Mutations in a minibinder against an ArsR family regulator

The target is an ArsR family transcriptional regulator from Ligilactobacillus, and the sequence used here may be a single domain of it. Its site is a surface formed from helices, strands and loops.

Target sequence: METINARKYSEQLYGELAKIGKCLSSSRRLELLELLTQCEKTVENLAHETQMSIANTSKHLQVLYGANLVRRRKNGNFVVYSLASKNVATLADSLKTVGEERLAEIKELQADLFQAELTLTKAKALQANKNALFLDVRPQDEYQAGHIQGALNIPIAQLEEHFTVLPNDQVIIVYCRGKMCSYAKVATKLLKKKGYKAYSLDYSYYDWVTDKK

Starting minibinder, 74 residues: WKKEFERFFKESFGTARNHKEYDAIDNARMALFNKIFLAILNAPAGQEEKKEMGKVFMTIRNISLKTYKAFRAQ

Structure prediction before any mutation:
Amino acid sequence: METINARKYSEQLYGELAKIGKCLSSSRRLELLELLTQCEKTVENLAHETQMSIANTSKHLQVLYGANLVRRRKNGNFVVYSLASKNVATLADSLKTVGEERLAEIKELQADLFQAELTLTKAKALQANKNALFLDVRPQDEYQAGHIQGALNIPIAQLEEHFTVLPNDQVIIVYCRGKMCSYAKVATKLLKKKGYKAYSLDYSYYDWVTDKK
Amino acid sequence: WKKEFERFFKESFGTARNHKEYDAIDNARMALFNKIFLAILNAPAGQEEKKEMGKVFMTIRNISLKTYKAFRAQ
Repeated sequence: METINARKYSEQLYGELAKIGKCLSSSRRLELLELLTQCEKTVENLAHETQMSIANTSKHLQVLYGANLVRRRKNGNFVVYSLASKNVATLADSLKTVGEERLAEIKELQADLFQAELTLTKAKALQANKNALFLDVRPQDEYQAGHIQGALNIPIAQLEEHFTVLPNDQVIIVYCRGKMCSYAKVATKLLKKKGYKAYSLDYSYYDWVTDKK
Repeated sequence: WKKEFERFFKESFGTARNHKEYDAIDNARMALFNKIFLAILNAPAGQEEKKEMGKVFMTIRNISLKTYKAFRAQ
């Protein structure tokens, strides 16, 4: 009869957990996880959005898959990836929170770009009372997977081409993927330059539905 | 045609008995508007044609919003 070796048990357990930490030690893999918090995506979508080759993107996704942080399925000729669970999304969110609290470089980068224009509480009040037009500048697949109720979608890449359809006499609240992405600020600056009453919501849809802080 | 949309939106709210029912009607309508807007952006049409469709769409959406706000305020 084998006896429980307490030291070997602990070493094996923390050895397995360290595999997850190793997966998180790549800026590219953190970016991939963040994109997958938005919706499931093909390898081609992820490669395009991260500006990596398909081969390099697939290599990183295989590392995440090997640690069971993502799932995959075939859809015709395409392989579609998604987060393995809600806990993986929570882990990615917690890592960002710790970084924002503890890493001075993140605070400095975000302070240069993000000034608190709109709190989540204020934005939810504006949405509920219909006093602003919410504009989602994420890719269409992310909007279709879930968006702030009543929001219209003009992906950032198409905004300069289509912004004239937006009303000039309403407050426009622009959102994207939160503070890890500058696109909401870029879109807001473009609209302000064009004479619109635009403000950025520096929160993601994930932040919205989880009522983050 | 704008007055006809205004009458239509007002009549559809007339079945609601409280603010919760007004909000449910408006939420369903906004979901429909979102689908129409995406269809315009994805249409196999020229950029000028999409711009004009977008402006007509926004006019209709704004009539619905104004009607909702007026109804909600009562």

On the target, L133, L152, I154, V165, L166 and P167 supply the nonpolar part of the site. The more polar part includes K130, Q140, Y143, Q149, H162 and Q170. The binder meets this surface with its second and third helices. All structures and outcomes here are computed, and none is measured by experiment. Each step mutates the parent, meaning the best design so far, and is compared with it.

Step 1 is L65I, in binder helix 3. The variant is predicted to bind the target far more tightly than the starting design. L65 rests against target K130, and I65 does the same. Isoleucine is the same size as leucine but branches closer to the backbone, which could alter the local fit, though the contacts do not explain a gain this large. L65I is carried forward.

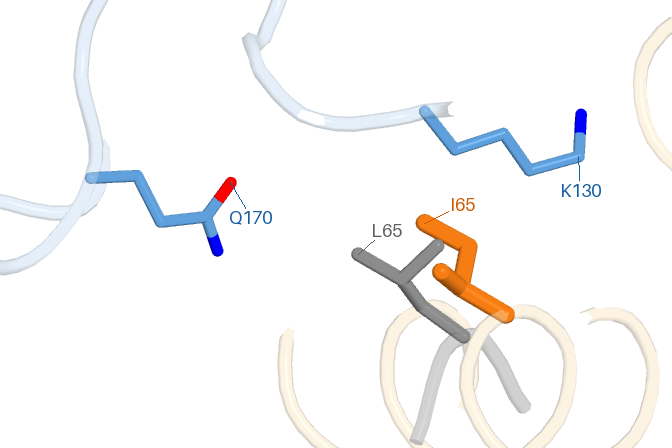
Binder mutation L65I, with the old side chain in gray, the new one in orange, and target K130 and Q170 in blue. The close-ups each come from a single predicted structure, whose polar contacts are dashed; the text goes by what most predictions agree on, which may be fewer bonds.

Step 2 gives the binder F37R and K51N, and the complex is expected to be much less stable. In the parent, F37 on helix 2 lies against target L152, I154 and V165, while K51 on helix 3 touches target T164. The variant cannot be placed reliably on the target, so its contacts are unknown. Putting a charged arginine into a nonpolar patch is a likely cause, but its effect cannot be separated from that of K51N. The parent stays.

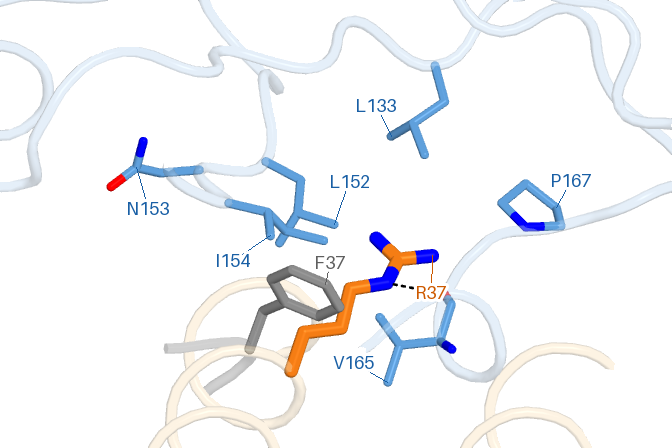
Binder mutation F37R with target L133, L152, N153, I154, V165 and P167.

Step 3, the M58F substitution in helix 3, enhances predicted affinity for the target. Binder M58 contacts target L152 and P167, and F58 keeps both while also reaching L133. A broad, rigid ring probably covers this nonpolar surface more fully than a flexible methionine. The gain comes despite some losses on helix 2, where N34 no longer leans on target Y143 and L38 leaves target Y143 and N153. M58F joins L65I in the parent.

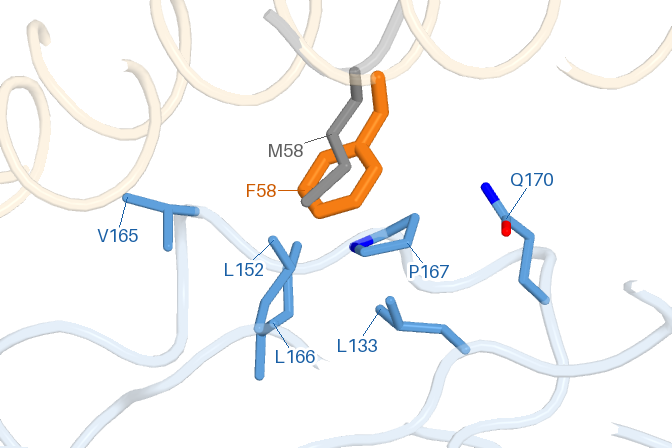
Binder mutation M58F with target L133, L152, V165, L166, P167 and Q170.

Step 4 puts N34H and F37V in place, and the modelled binder binds the target far worse. Binder N34 has a hydrogen bond to target Y143, whereas H34 sits against Y143, L152 and N153 without that bond. The small V37 retains target L152 but loses I154 and V165. Elsewhere, binder L38 loses target Q140 and binder F57 loses target L152, although binder N62 gains a hydrogen bond to target Q170. Valine plausibly leaves the nonpolar patch underfilled, and histidine may crowd the same face of helix 2. Neither is isolated here, and neither is kept.

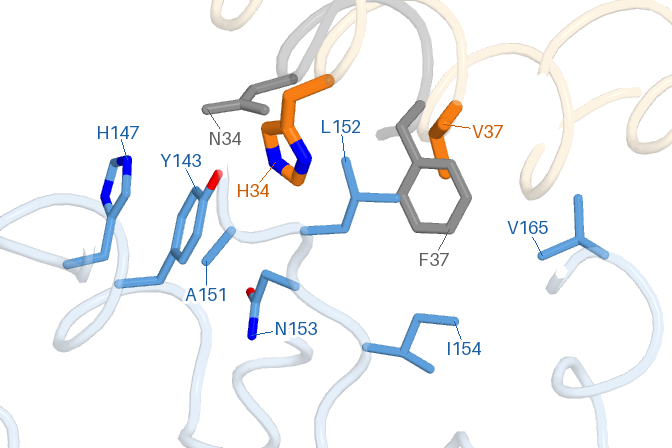
Binder mutations N34H and F37V with target residues including Y143, L152, N153, I154 and V165.

Step 5 introduces L38E into the parent, and the mutation is predicted to preserve binding. Binder L38, on helix 2, lies against target Q140 in this parent, while E38 only grazes Q140 and Q144. These glutamines are polar, so a carboxylate near them can probably stay hydrated at little cost. With no clear gain, L38 stays.

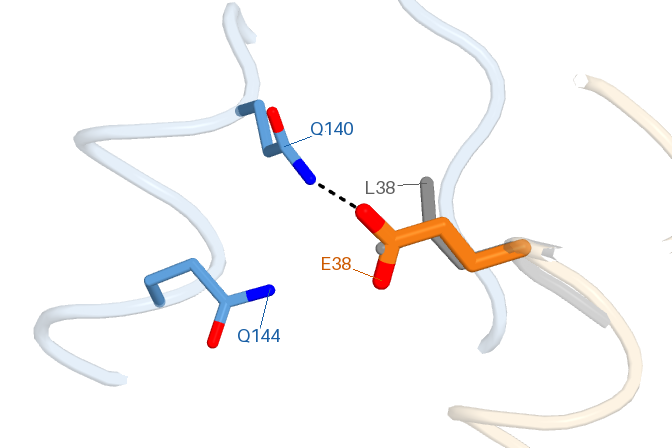
Binder mutation L38E with target Q140 and Q144.

Step 6 combines Y22L and N34G in helix 2, which by computation should raise affinity for the target. Binder position 22 has no consistent target contact as either tyrosine or leucine. G34 gives up the hydrogen bond to target Y143 and only brushes Y143 and L152. Other residues along the helix gain contact: binder N27 settles against target Q149, M30 against target G150, and L38 against target Y143. Removing the side chain at 34 may let the helix seat more closely, outweighing the usual cost of glycine in a helix. That is an inference, and Y22L could also contribute. Both mutations are carried forward.

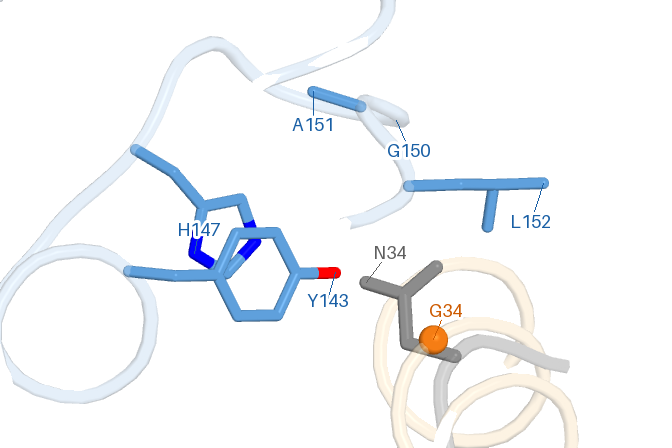
Binder mutation N34G with target Y143, H147, G150, A151 and L152.

Step 7 is R61D, in helix 3, and the variant is expected to bind about as well as the parent. Binder R61 donates a hydrogen bond to the backbone of target G150, while the shorter, acidic D61 finds no lasting partner. Binder R29 now lies close to the like charge of target K130, binder F58 loses a contact it has with target L166 in this parent, and binder M30 gains target Q149. The arginine's hydrogen bond appears dispensable, perhaps because water can replace it. The parent is unchanged.

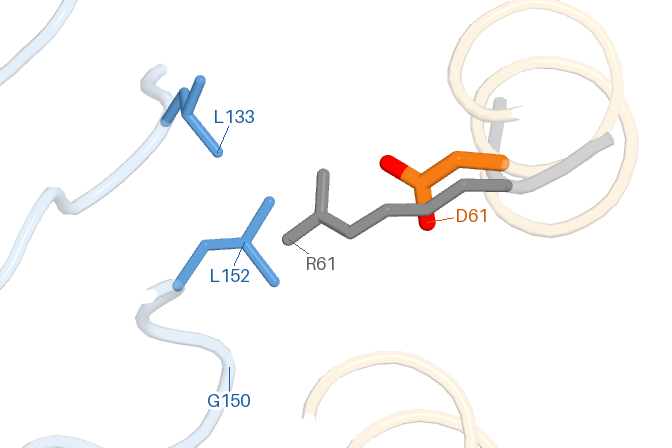
Binder mutation R61D with target L133, G150 and L152.

Step 8 gives the binder K35E and L38Q, and the predicted complex is about as stable as before. Binder position 35 does not steadily engage the target with either charge. L38 now rests on target Q140, Y143 and N153, and Q38 exchanges those contacts for a hydrogen bond to the N153 backbone. Binder L41 also picks up target V165. The new interactions may roughly repay the lost packing. Neither mutation is kept.

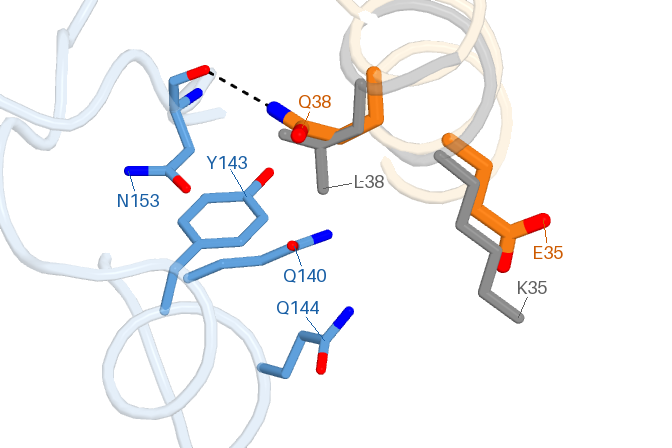
Binder mutations L38Q and K35E with target Q140, Y143, Q144 and N153.

Step 9, the L38Y substitution, is neutral with respect to computed affinity. Y38 lies against target Q140 and forms a hydrogen bond with it, but lacks the leucine's contacts with Y143 and N153. Binder M30 also leaves target G150. The polar surroundings seem able to accommodate a large ring without rewarding it, so the parent keeps L38.

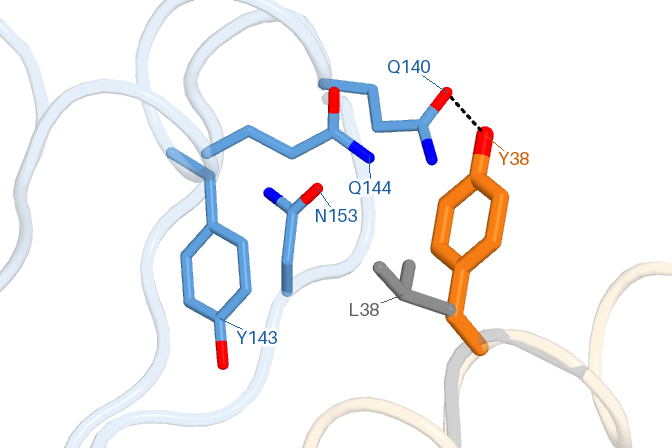
Binder mutation L38Y with target Q140, Y143, Q144 and N153.

Step 10 builds I65W into the parent, and modelled binding is preserved. Like I65, W65 rests against target K130, so the much larger side chain finds no new partner. Binder R61 moves its hydrogen bond from the target G150 backbone to Q170, and binder K69 loses one to the target N129 backbone. Binder M30 gains target Q149, while binder F58 loses target L166. The interface appears to absorb the bulk through small rearrangements, and I65 stays.

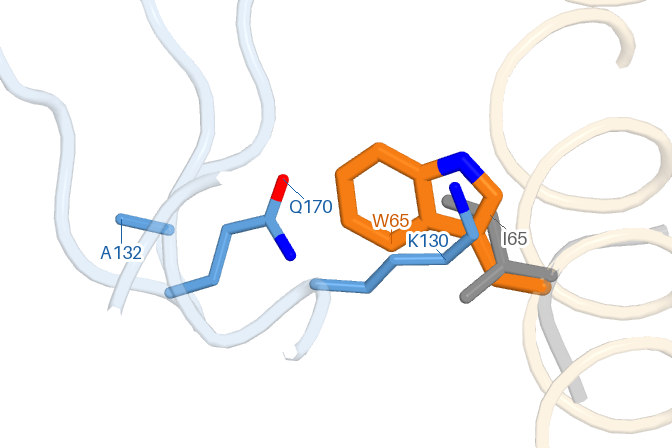
Binder mutation I65W with target K130, A132 and Q170.

Step 11 is D26L, in helix 2, which in the prediction should not alter affinity. Binder D26 forms a salt bridge with target K130. L26 instead makes nonpolar contact with that lysine, and binder Y68 loses its own contact with it. Lysine offers both a charged tip and a hydrocarbon stem, and the two ways of meeting it may be worth about the same here. D26 is retained.

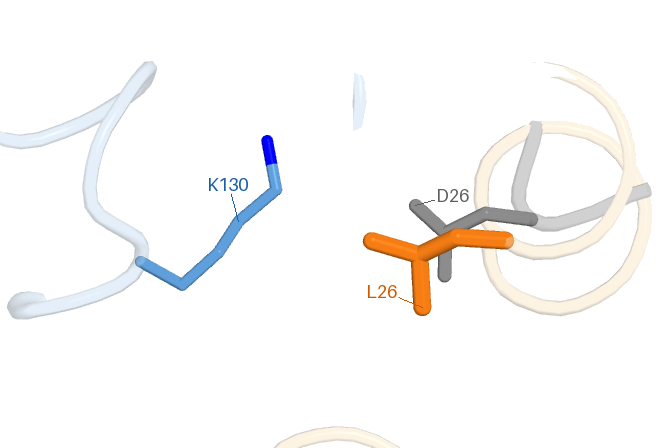
Binder mutation D26L with target K130.

Step 12 pairs N27Q with I65W, and the variant is predicted to bind about as tightly as the parent. Binder N27, on helix 2, both touches target Q149 and forms a hydrogen bond with it, whereas the longer Q27 only touches it. W65 this time reaches target A132 as well as K130. As in step 10, binder R61 switches from target G150 to Q170, and binder F58 leaves target L166. Since I65W alone is neutral on the same parent, the hydrogen bond at 27 probably adds little. Neither mutation is carried forward.

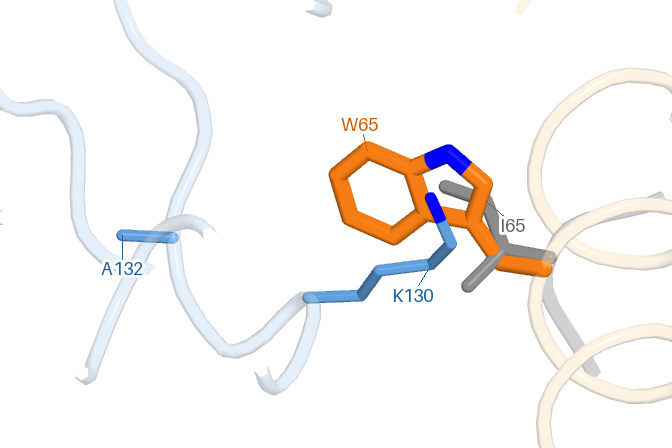
Binder mutation I65W with target K130 and A132.

Step 13 gives the binder R61K, and the complex is expected to be as stable as before. Lysine keeps the positive charge but loses the hydrogen bond to the target G150 backbone, making only faint contact with target L133. Binder M30 comes away from target G150, and binder F58 from target L166. Together with R61D, this suggests that neither the charge nor the hydrogen bond at 61 matters much. The parent keeps R61.

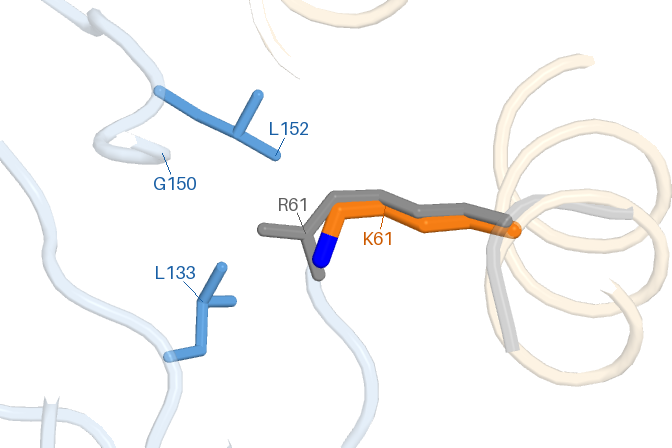
Binder mutation R61K with target L133, G150 and L152.

Step 14, the I65Q substitution, is neutral for predicted affinity. Q65 lies along target K130 as isoleucine does, and binder F58 again loses target L166. Glutamine is polar and tryptophan is bulky, yet both match isoleucine in this parent. Neither hydrophobicity nor branching near the backbone therefore accounts for the large gain over leucine in step 1, which arises in a different background and remains unexplained. I65 stays.

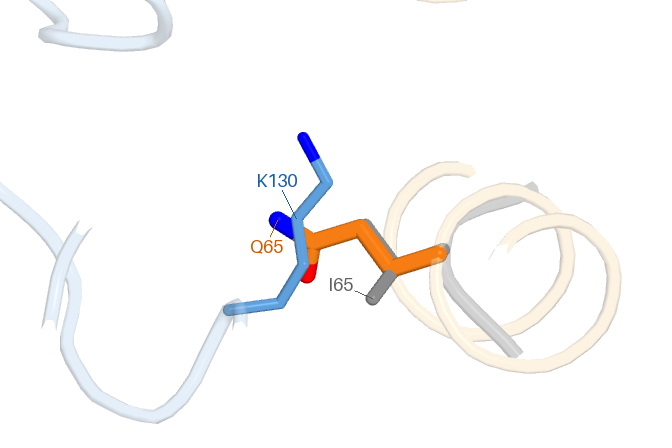
Binder mutation I65Q with target K130.

Step 15 introduces L38M and F58Y, which together preserve computed binding. M38 keeps the leucine's contacts with target Q140 and Y143 but not N153. Y58 covers target L133, L152, L166 and P167, just as F58 does. Binder M30 gains target Q149, and binder K51 loses target T164. The shared aromatic ring is likely what suits this patch, with the added hydroxyl tolerated. The parent is unchanged.

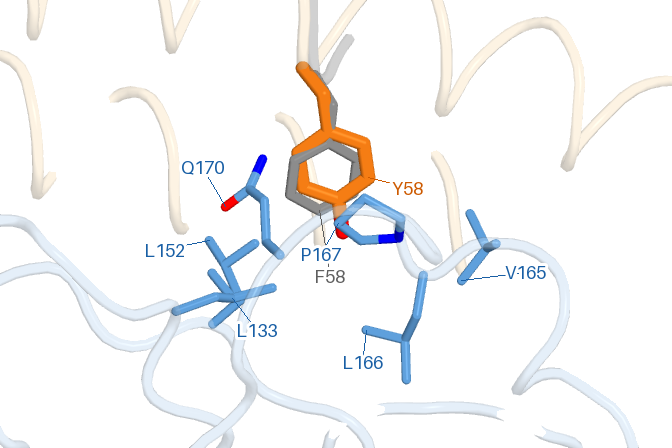
Binder mutation F58Y with target L133, L152, V165, L166, P167 and Q170.

Step 16 combines F37W and K50W, which as modelled should leave affinity about the same. W37 keeps the phenylalanine's contacts with target L152, I154 and V165 and adds a hydrogen bond to the N153 backbone. On helix 3, W50 keeps the lysine's contact with target H162 and extends to V165. Binder L38, F58 and R61 gain target Q144, V165 and L152, respectively, while binder L41, K51 and F58 lose target I154, T164 and L133. The larger rings seem to redistribute contact without improving the overall fit. Neither mutation is kept.

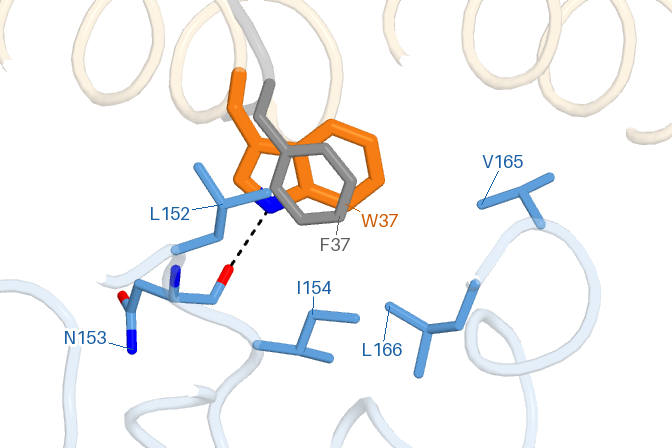
Binder mutation F37W with target L152, N153, I154, V165 and L166.

The best design overall is the parent formed at step 6, carrying Y22L, N34G, M58F and L65I. It is predicted to bind far better than the starting design, and its interface is modelled with confidence.

Final sequence: WKKEFERFFKESFGTARNHKELDAIDNARMALFGKIFLAILNAPAGQEEKKEMGKVFFTIRNISIKTYKAFRAQ

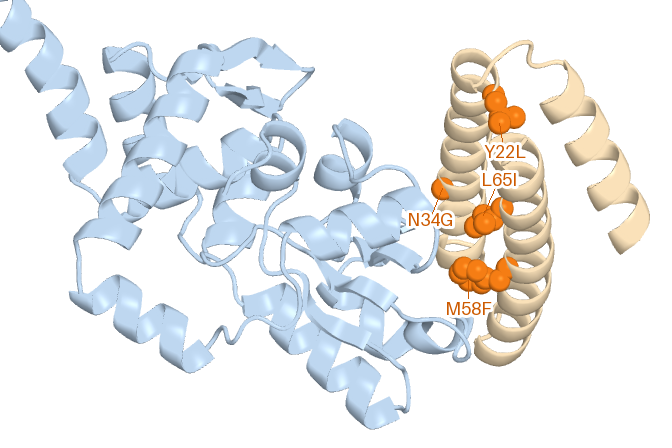
The whole final complex, with the target in pale blue, the binder in pale orange and the side chains that differ from the start as orange spheres.

The predictions favor a binder that covers the target's nonpolar patch around L152 with large aromatic side chains. Binder position 37 faces target L152, I154 and V165 and suits phenylalanine, with tryptophan tolerated in a paired mutation. Binder position 58 faces target L133, L152, L166 and P167, where phenylalanine does better than methionine and tyrosine is tolerated, also in a pair. Binder L41 and F57 complete this nonpolar face, though neither is varied. On helix 2, the predictions favor glycine at 34 together with leucine at 22, possibly because a small residue at 34 lets the helix approach. At binder position 65, beside target K130, they strongly favor isoleucine over leucine, and glutamine or tryptophan serves about as well as isoleucine.

The polar parts of the site appear less demanding. Binder positions 26, 27, 38 and 61 accept the substitutions tried, and adding or removing a hydrogen bond or salt bridge there makes little predicted difference. The changes to avoid are a charged or small residue at 37 and possibly a bulky one at 34, bearing in mind that both warnings rest on paired mutations.